Engineer: The target is a DHHA1 domain-containing protein from Nocardioides.

Target sequence: SVGSGNRRIEAFTGLEGFRYLARERDVVDQLTELLKTQPDDLVGRVGDLVERLRAAEKEIEKARVARLLASAGRFAEDAVDVDGVAVVAARAAGAGGNDVRTLAMDVRGRFPADRPTVVVLLGDADGRVSIVATVNEAGRARGLKAGAFVQALAPVLGGRGGGKDDLAQGGGSDVAKIDEALALVPGLARV

Starting minibinder: GFEDYTLNVQIFPPDSKGLAAVFVDLESPDGQVFFSSEQLNPEDPEFEEQIGELVLEAMEEAENA

Modelled complex:
């Protein structure tokens, strides 16, 4: 059975009923000792702790994402113009897959919707390369395809990848080749 | 077959046209990663089914590897 706070009523007879209740009381005693509270307050105290933990975890993640996105402005500012296309090609040092995707989408969102834009970010974390490419609608109207960028870059990085015209991903193992791969991006933007 | 793989799905807020970027990655126990992604309308009644199709795309890539 479960500890205190359980709303199910169990009917017991004899020695088994006594042993069952004694075990539950021991658990309640341990929890009240751990949480510095009274048995009557135990469920409320646990509920408060769960909510505080969720709130703290949310604030930690919010702060982590904010630090991550602090670099997105720099990536956007360093965009180069290639025949009217805004091209972002950058290394997101220390960033893993989820973070690289978050950065790429944020950077793309910093450009006007009517400005053809391609964003290619290469993250390196734990000896692995993450490749993310995204092309906005104006860029796709120019013939740019995110999948084509990843398909060209992934072999250089010792990996695979692909995707659709708007979003593409890949991976690789050759961190030493990141600068070489990034150097290819402006040429790939000339469609 | 996929009980030892790690599935990750990342969904972004919709853009100004109402389209949300969805990324899927599926990692094998030996470290090989398979991908699918698409911009989807989260107001589409089939949105969750479409995410499931992206997961199946990544799984198909893994089976063909």
């Amino acid at each position: 059975s479960v500890g205190s706070g359980n709303r199910r009523i169990e009917a017991f007879t004899g020695l088994e009923g006594f042993r069952y209740l004694a075990r539950e009381r021991d658990v309640v005693d341990q929890l009240t000792e751990l949480l510095k509270t009274q048995p009557d307050d135990l469920v409320g105290r646990v509920g408060d702790l769960v909510e505080r933990l969720r709130a703290a975890e949310k604030e930690i993640e919010k702060a982590r994402v904010a630090r991550l996105l602090a670099s997105a402005g720099r990536f956007a500012e360093d965009a180069v113009d290639v025949d009217g296309v805004a091209v972002v090609a950058a290394r997101a040092a220390g960033a893993g897959g989820n973070d690289v995707r978050t950065l790429a989408m944020d950077v793309r969102g910093r450009f006007p919707a009517d400005r053809p834009t391609v964003v290619v970010l290469l993250g390196d974390a734990d000896g692995r390369v993450s490749i993310v490419a995204t092309v906005n609608e104006a860029g796709r109207a120019r013939g740019l395809k995110a999948g084509a960028f990843v398909q060209a870059l992934a072999p250089v990085l010792g990996g695979r990848g692909g995707g659709k015209d708007d979003l593409a991903q890949g991976g690789g193992s050759d961190v030493a080749k990141i600068d070489e791969a990034l150097a290819l991006v402006p040429g790939l933007a000339r469609v | 077959g996929f009980e030892d793989y790690t599935l990750n799905v990342q969904i972004f807020p919709p853009d100004s046209k109402g389209l949300a970027a969805v990324f899927v990655d599926l990692e094998s126990p030996d470290g090989q990663v398979f991908f699918s992604s698409e911009q989807l309308n989260p107001e589409d009644p089939e949105f969750e089914e479409q995410i499931g199709e992206l997961v199946l795309e990544a799984m198909e890539e893994a089976e063909n590897a």

Analyst: All structures and binding outcomes here are computational estimates, and none has been measured.

Engineer: Binder Phe35, in strand 3, rests against target Gln169, Gly170 and Gly171. Does Phe35 to Gln weaken predicted binding?

Analyst: Yes, greatly. The variant cannot be placed reliably on the target. Glycines leave backbone exposed, and a flat ring probably covers it better than a flexible amide does.

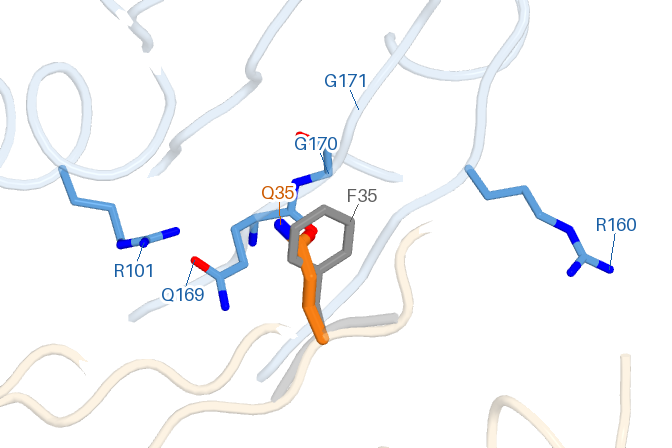
Phe35 to Gln, with the old side chain in gray, the new in orange, and target residues, including Gln169, Gly170 and Gly171, in blue. In every panel, a dashed line is a polar contact in that particular model; a bond that most other predictions lack is treated as absent in the text.

Engineer: At that same patch, could Phe35 to Tyr cost the binder some of its modelled grip?

Analyst: No, the predicted grip tightens, and this becomes the incumbent. Tyr35 still lies against target Gln169 and Gly170 and hydrogen-bonds to the Gly171 backbone. Binder Phe23 also gains contact with target Val132, and binder Phe34 with target Arg160. Keeping the ring while adding a polar tip likely helps.

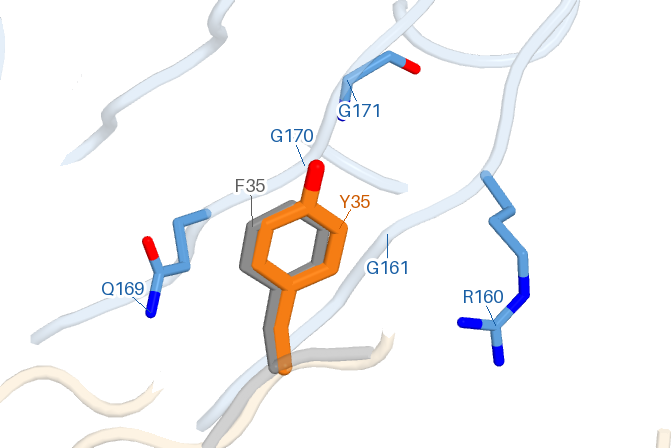
Phe35 to Tyr beside target Gln169, Gly170 and Gly171.

Engineer: Binder Gln10, in strand 1, touches target Asn98 and hydrogen-bonds to its backbone and to target Arg101 and Thr102. Characterise the effect of Gln10 to Glu.

Analyst: Unfavourable: predicted binding suffers badly. Glu10 forms a salt bridge with target Arg101 but gives up the other partners, and binder Asn8, Ala21 and Phe23 lose contacts too. The charge pair apparently cannot replace an amide that both donates and accepts hydrogen bonds.

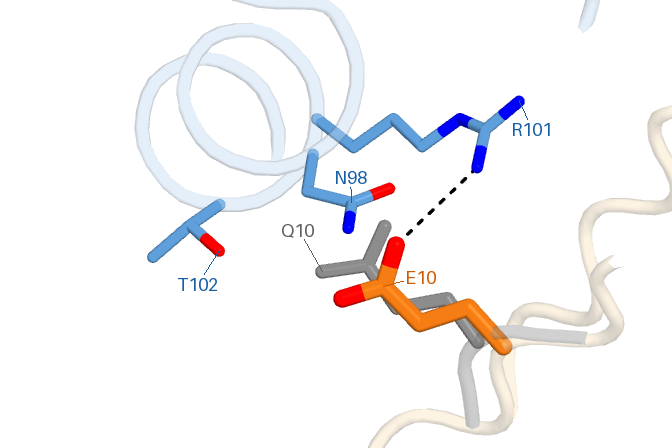
Gln10 to Glu beside target Asn98, Arg101 and Thr102.

Engineer: What is your best estimate for Gln10 to His, facing those same helix residues: stronger, weaker or preserved binding?

Analyst: Much weaker, by this estimate. No dependable bound arrangement emerges. Histidine can also donate and accept, but its rigid ring may not reach the same partners.

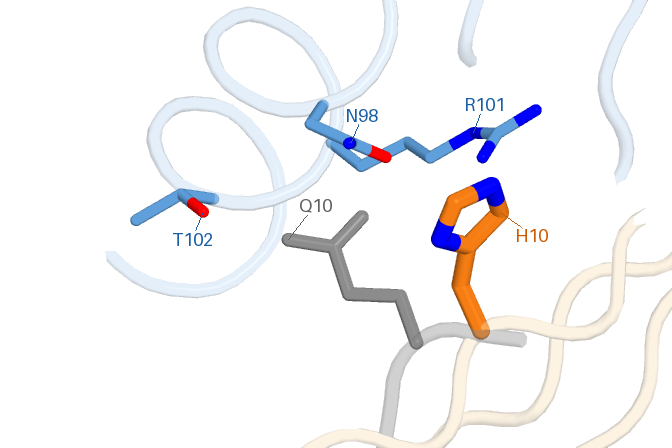
Gln10 to His near target Asn98, Arg101 and Thr102.

Engineer: Binder Phe23, in strand 2, nestles among target Arg101, Met105, Val132, Leu167 and Gln169. What consequence does Phe23 to Tyr have?

Analyst: Predicted binding becomes weaker. Tyr23 keeps those neighbours except Val132. This largely greasy site probably accommodates a hydroxyl poorly, since burying one costs its hydrogen bonds to water.

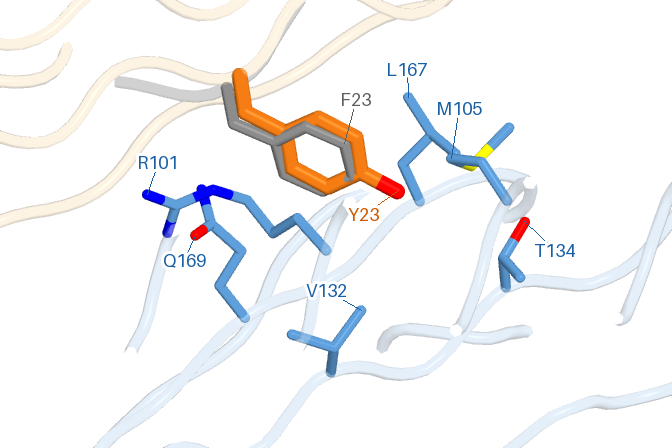
Phe23 to Tyr among target Arg101, Met105, Val132, Leu167 and Gln169.

Engineer: Binder Phe12, in a loop, leans on target Arg101, Thr102 and Met105, on the helix that binder Gln10 bonds to. Does Gln10 to Arg with Phe12 to Leu weaken predicted binding?

Analyst: Yes, sharply. Arg10 touches target Asn98 and bonds to Thr102, but loses the hydrogen bonds to Arg101 and the Asn98 backbone. Leu12 reaches only target Met105. Arginine may be unwelcome near the positive Arg101, though this variant alone cannot separate the replacements.

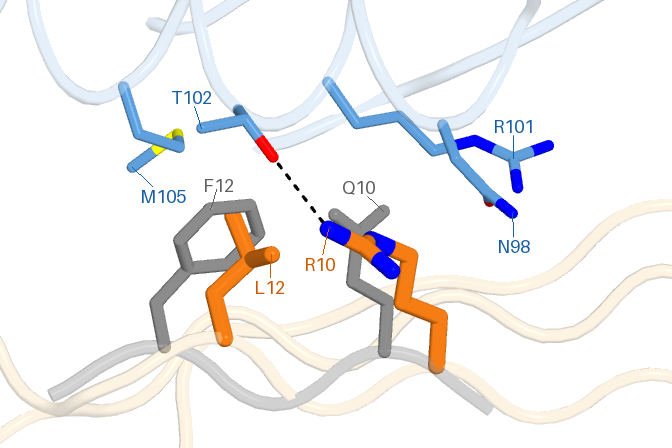
Gln10 to Arg and Phe12 to Leu beside target Asn98, Arg101, Thr102 and Met105.

Engineer: Binder loop residue Lys17 forms a salt bridge with target Glu137, while binder Tyr35 meets target Gln169 through Gly171. Could Lys17 to Arg with Tyr35 to Trp cost some modelled grip?

Analyst: Yes, the predicted grip loosens greatly. Arg17 keeps the bridge but sits near the like-charged target Arg140. Trp35 spreads onto target Arg160 and Gly161 without the hydrogen bond to Gly171, and binder Asp15 loses its bridge to target Arg108. Repulsion, bulk or both could be responsible.

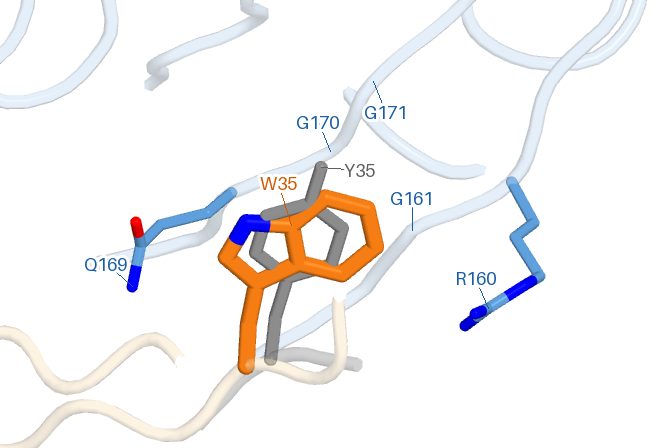
Tyr35 to Trp beside target Arg160, Gly161 and Gln169 through Gly171.

Engineer: Characterise the effect of Tyr35 to Asp, over that same glycine-rich target surface.

Analyst: Strongly unfavourable in the prediction, with no trustworthy placement of the binder. Although target Arg160 is nearby, a short carboxylate probably cannot make up for the ring's coverage.

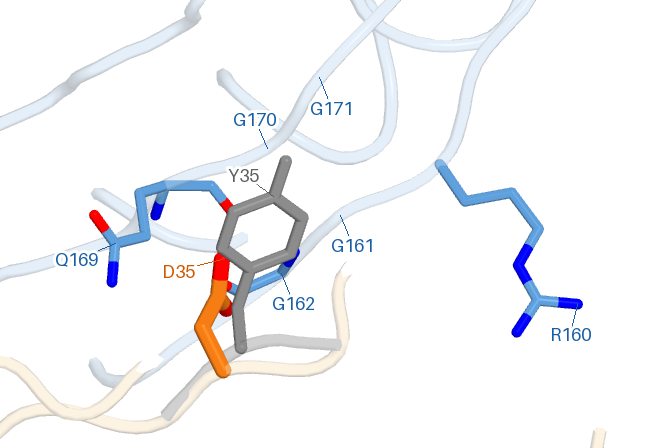
Tyr35 to Asp near target Arg160 and Gln169 through Gly171.

Engineer: Would you estimate that Phe12 to Trp, where the binder meets target Arg101, Thr102 and Met105, strengthens, weakens or preserves binding?

Analyst: It weakens it greatly, by this estimate. The complex is too uncertain to read contacts from, but the larger ring may crowd the target helix.

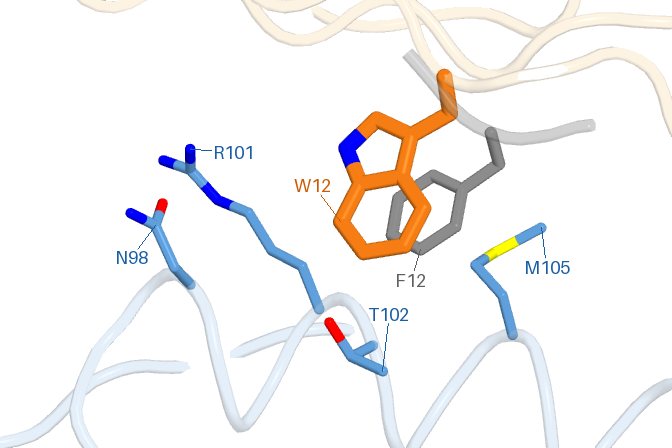
Phe12 to Trp near target Arg101, Thr102 and Met105.

Engineer: What consequence does Phe23 to Asn have, where the binder's ring contacts target Met105, Val132, Leu167 and their neighbours?

Analyst: Computed binding becomes far weaker, and the binder finds no convincing position. A small polar amide would likely leave that hydrophobic surface poorly covered.

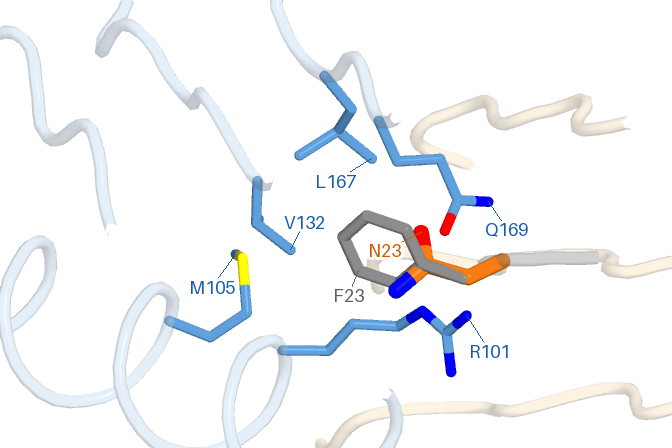
Phe23 to Asn, laid onto the earlier design's pose, among target Met105, Val132 and Leu167.

Engineer: Back at the binder's contact with target Arg101, Thr102 and Met105, does Phe12 to Leu alone weaken predicted binding?

Analyst: No, it is predicted to strengthen it, and Leu12 joins Tyr35 in the incumbent. Leucine touches target Thr102 and Met105, while binder Ala21 loses contact with target Leu167. The contacts don't explain the gain, though a smaller hydrophobe may fit more easily. This also points to Arg10 as the liability in the earlier pair.

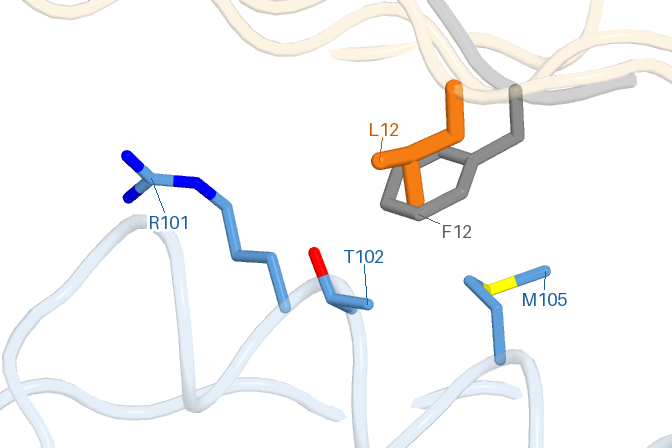
Phe12 to Leu beside target Arg101, Thr102 and Met105.

Engineer: Binder Val22, in strand 2, only grazes target Leu167. Could Val22 to Leu cost some modelled grip?

Analyst: No, the predicted grip stays about as before, and the incumbent keeps valine. Leucine is just as peripheral, which probably explains the indifference.

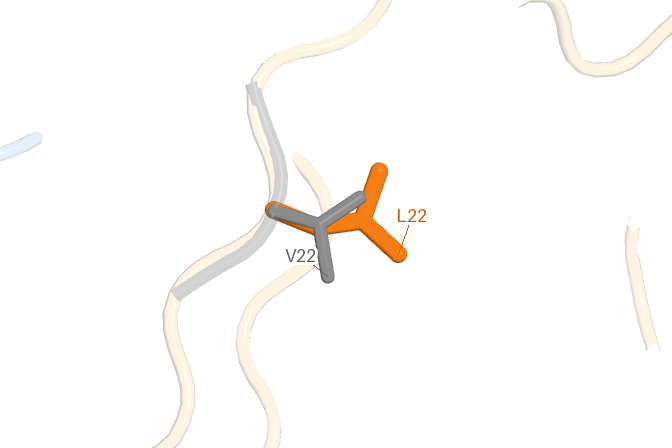
Val22 to Leu, with no target residue close enough to be drawn.

Engineer: In strand 3, binder Phe34 and Tyr35 both now touch target Arg160, and Tyr35 still meets target Gln169 through Gly171. Characterise Phe34 to Tyr with Tyr35 to Asn.

Analyst: Unfavourable: predicted binding suffers heavily. Tyr34 stays against target Arg160, but Asn35 retains only target Gln169. Losing the ring is the likelier cause, although neither replacement is isolated.

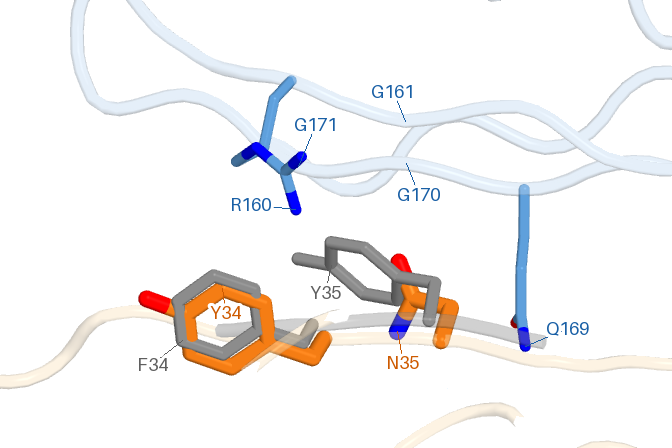
Phe34 to Tyr and Tyr35 to Asn beside target Arg160 and Gln169 through Gly171.

Engineer: What is your best estimate for Tyr35 to Ala alone, starting from those same contacts?

Analyst: Binding weakens greatly, by this estimate. Ala35 reaches only target Gln169, and a salt bridge gained between binder Glu38 and target Lys164 does not compensate. Since alanine adds no polarity, the missing ring itself seems to matter.

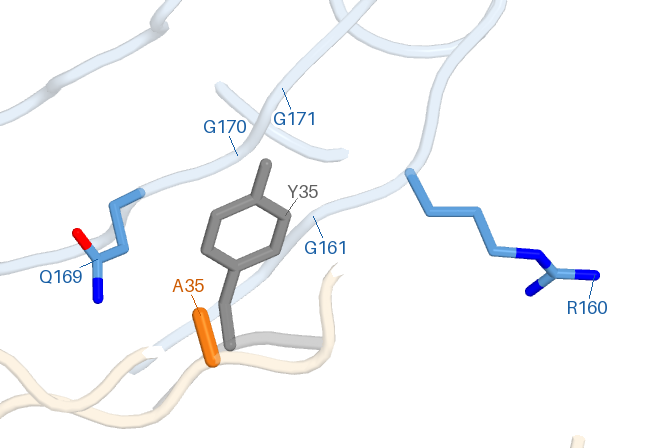
Tyr35 to Ala beside target Arg160 and Gln169 through Gly171.

Engineer: In strand 3, binder Ser37 touches target Leu167 and bonds through its backbone to target Lys164, while binder Glu38 only brushes those residues. What consequence does Ser37 to Ala with Glu38 to Ala have?

Analyst: Predicted binding becomes much stronger, and both enter the incumbent. Ala37 makes a backbone-to-backbone hydrogen bond with target Lys164 and lies against Leu167 and Ala168, while Ala38 rests on Lys164. The backbones of binder Val33 and Gln39 gain bonds to target Arg160 and Asp166, respectively, though binder Asn8 and Gln10 lose hydrogen bonds to the target helix. Small nonpolar side chains may let the strand settle closer, but neither replacement can be credited alone.

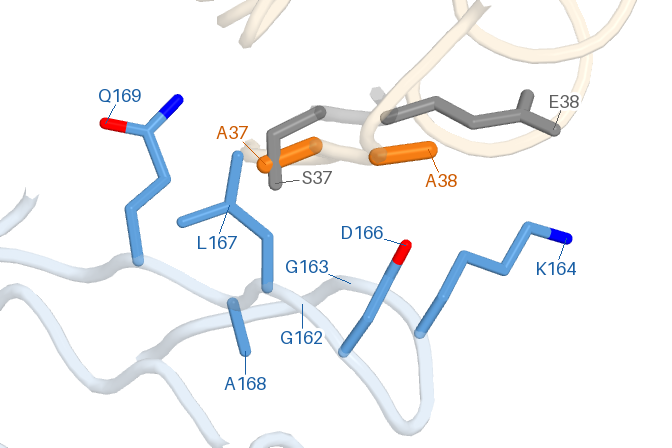
Ser37 to Ala and Glu38 to Ala beside target Lys164, Asp166, Leu167 and Ala168.

Engineer: With binder Ala38 resting on target Lys164, does Ala38 to Tyr weaken predicted binding?

Analyst: Yes, by a lot. Tyr38 touches target Lys164 and Asp166, but binder Ala37 loses its backbone bond to Lys164, and binder Gln39 comes off target Leu167. The bulky ring probably props the strand away.

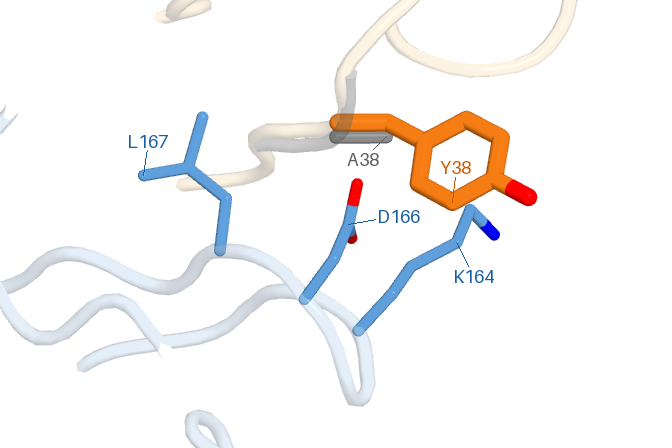
Ala38 to Tyr beside target Lys164, Asp166 and Leu167.

Engineer: Binder Phe23 now contacts target Arg101, Leu167 and Gln169, and binder Ala37 meets target Lys164, Leu167 and Ala168. Could Phe23 to Leu with Ala37 to Ser cost some modelled grip?

Analyst: Yes, the predicted grip loosens severely, leaving no reliable picture of the complex. Leucine may underfill the ring's site, and serine may suit the close packing less well, but their effects cannot be separated.

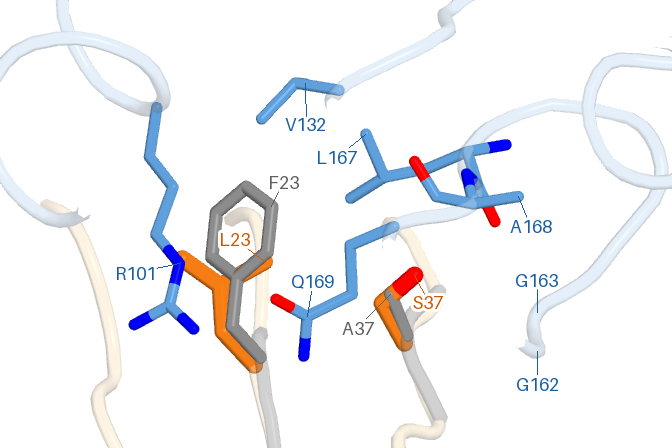
Phe23 to Leu and Ala37 to Ser, laid onto the earlier design's pose, near target Arg101, Leu167, Ala168 and Gln169.

Engineer: Which design comes out best overall?

Analyst: The incumbent, carrying Phe12 to Leu, Phe35 to Tyr, Ser37 to Ala and Glu38 to Ala. It is predicted to bind far better than the start, with a confidently modelled interface.

Its sequence is: GFEDYTLNVQILPPDSKGLAAVFVDLESPDGQVFYSAAQLNPEDPEFEEQIGELVLEAMEEAENA

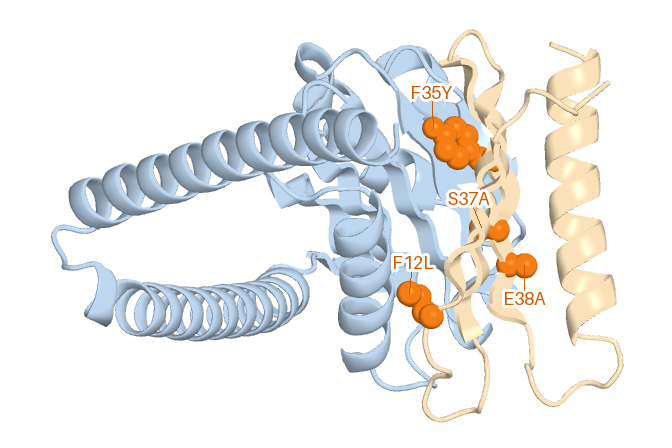
The whole final complex, with the target pale blue, the binder pale orange and the side chains that differ from the start as orange spheres.

Engineer: What does this target want from a binder?

Analyst: The predictions favour an aromatic ring at binder position 35, preferably tyrosine, over the target's glycine-rich strands, and phenylalanine at 23 against target Arg101, Leu167 and Gln169. Facing the target helix, they favour glutamine's neutral amide at 10 and a moderate hydrophobe, leucine, at 12. Alanines together at 37 and 38 appear to suit close backbone contact. Around these, the model has the backbones of binder Val24 and Ser36 bonding to target Gln169, and binder Asp15, Lys17, Asp25 and Glu57 pairing with target Arg108, Glu137, Arg101 and Lys164, respectively.

On the binder, the predictions argue against losing the ring at 35, adding polarity at 23, placing a charge or histidine at 10, and using a bulky tryptophan at 12 or tyrosine at 38.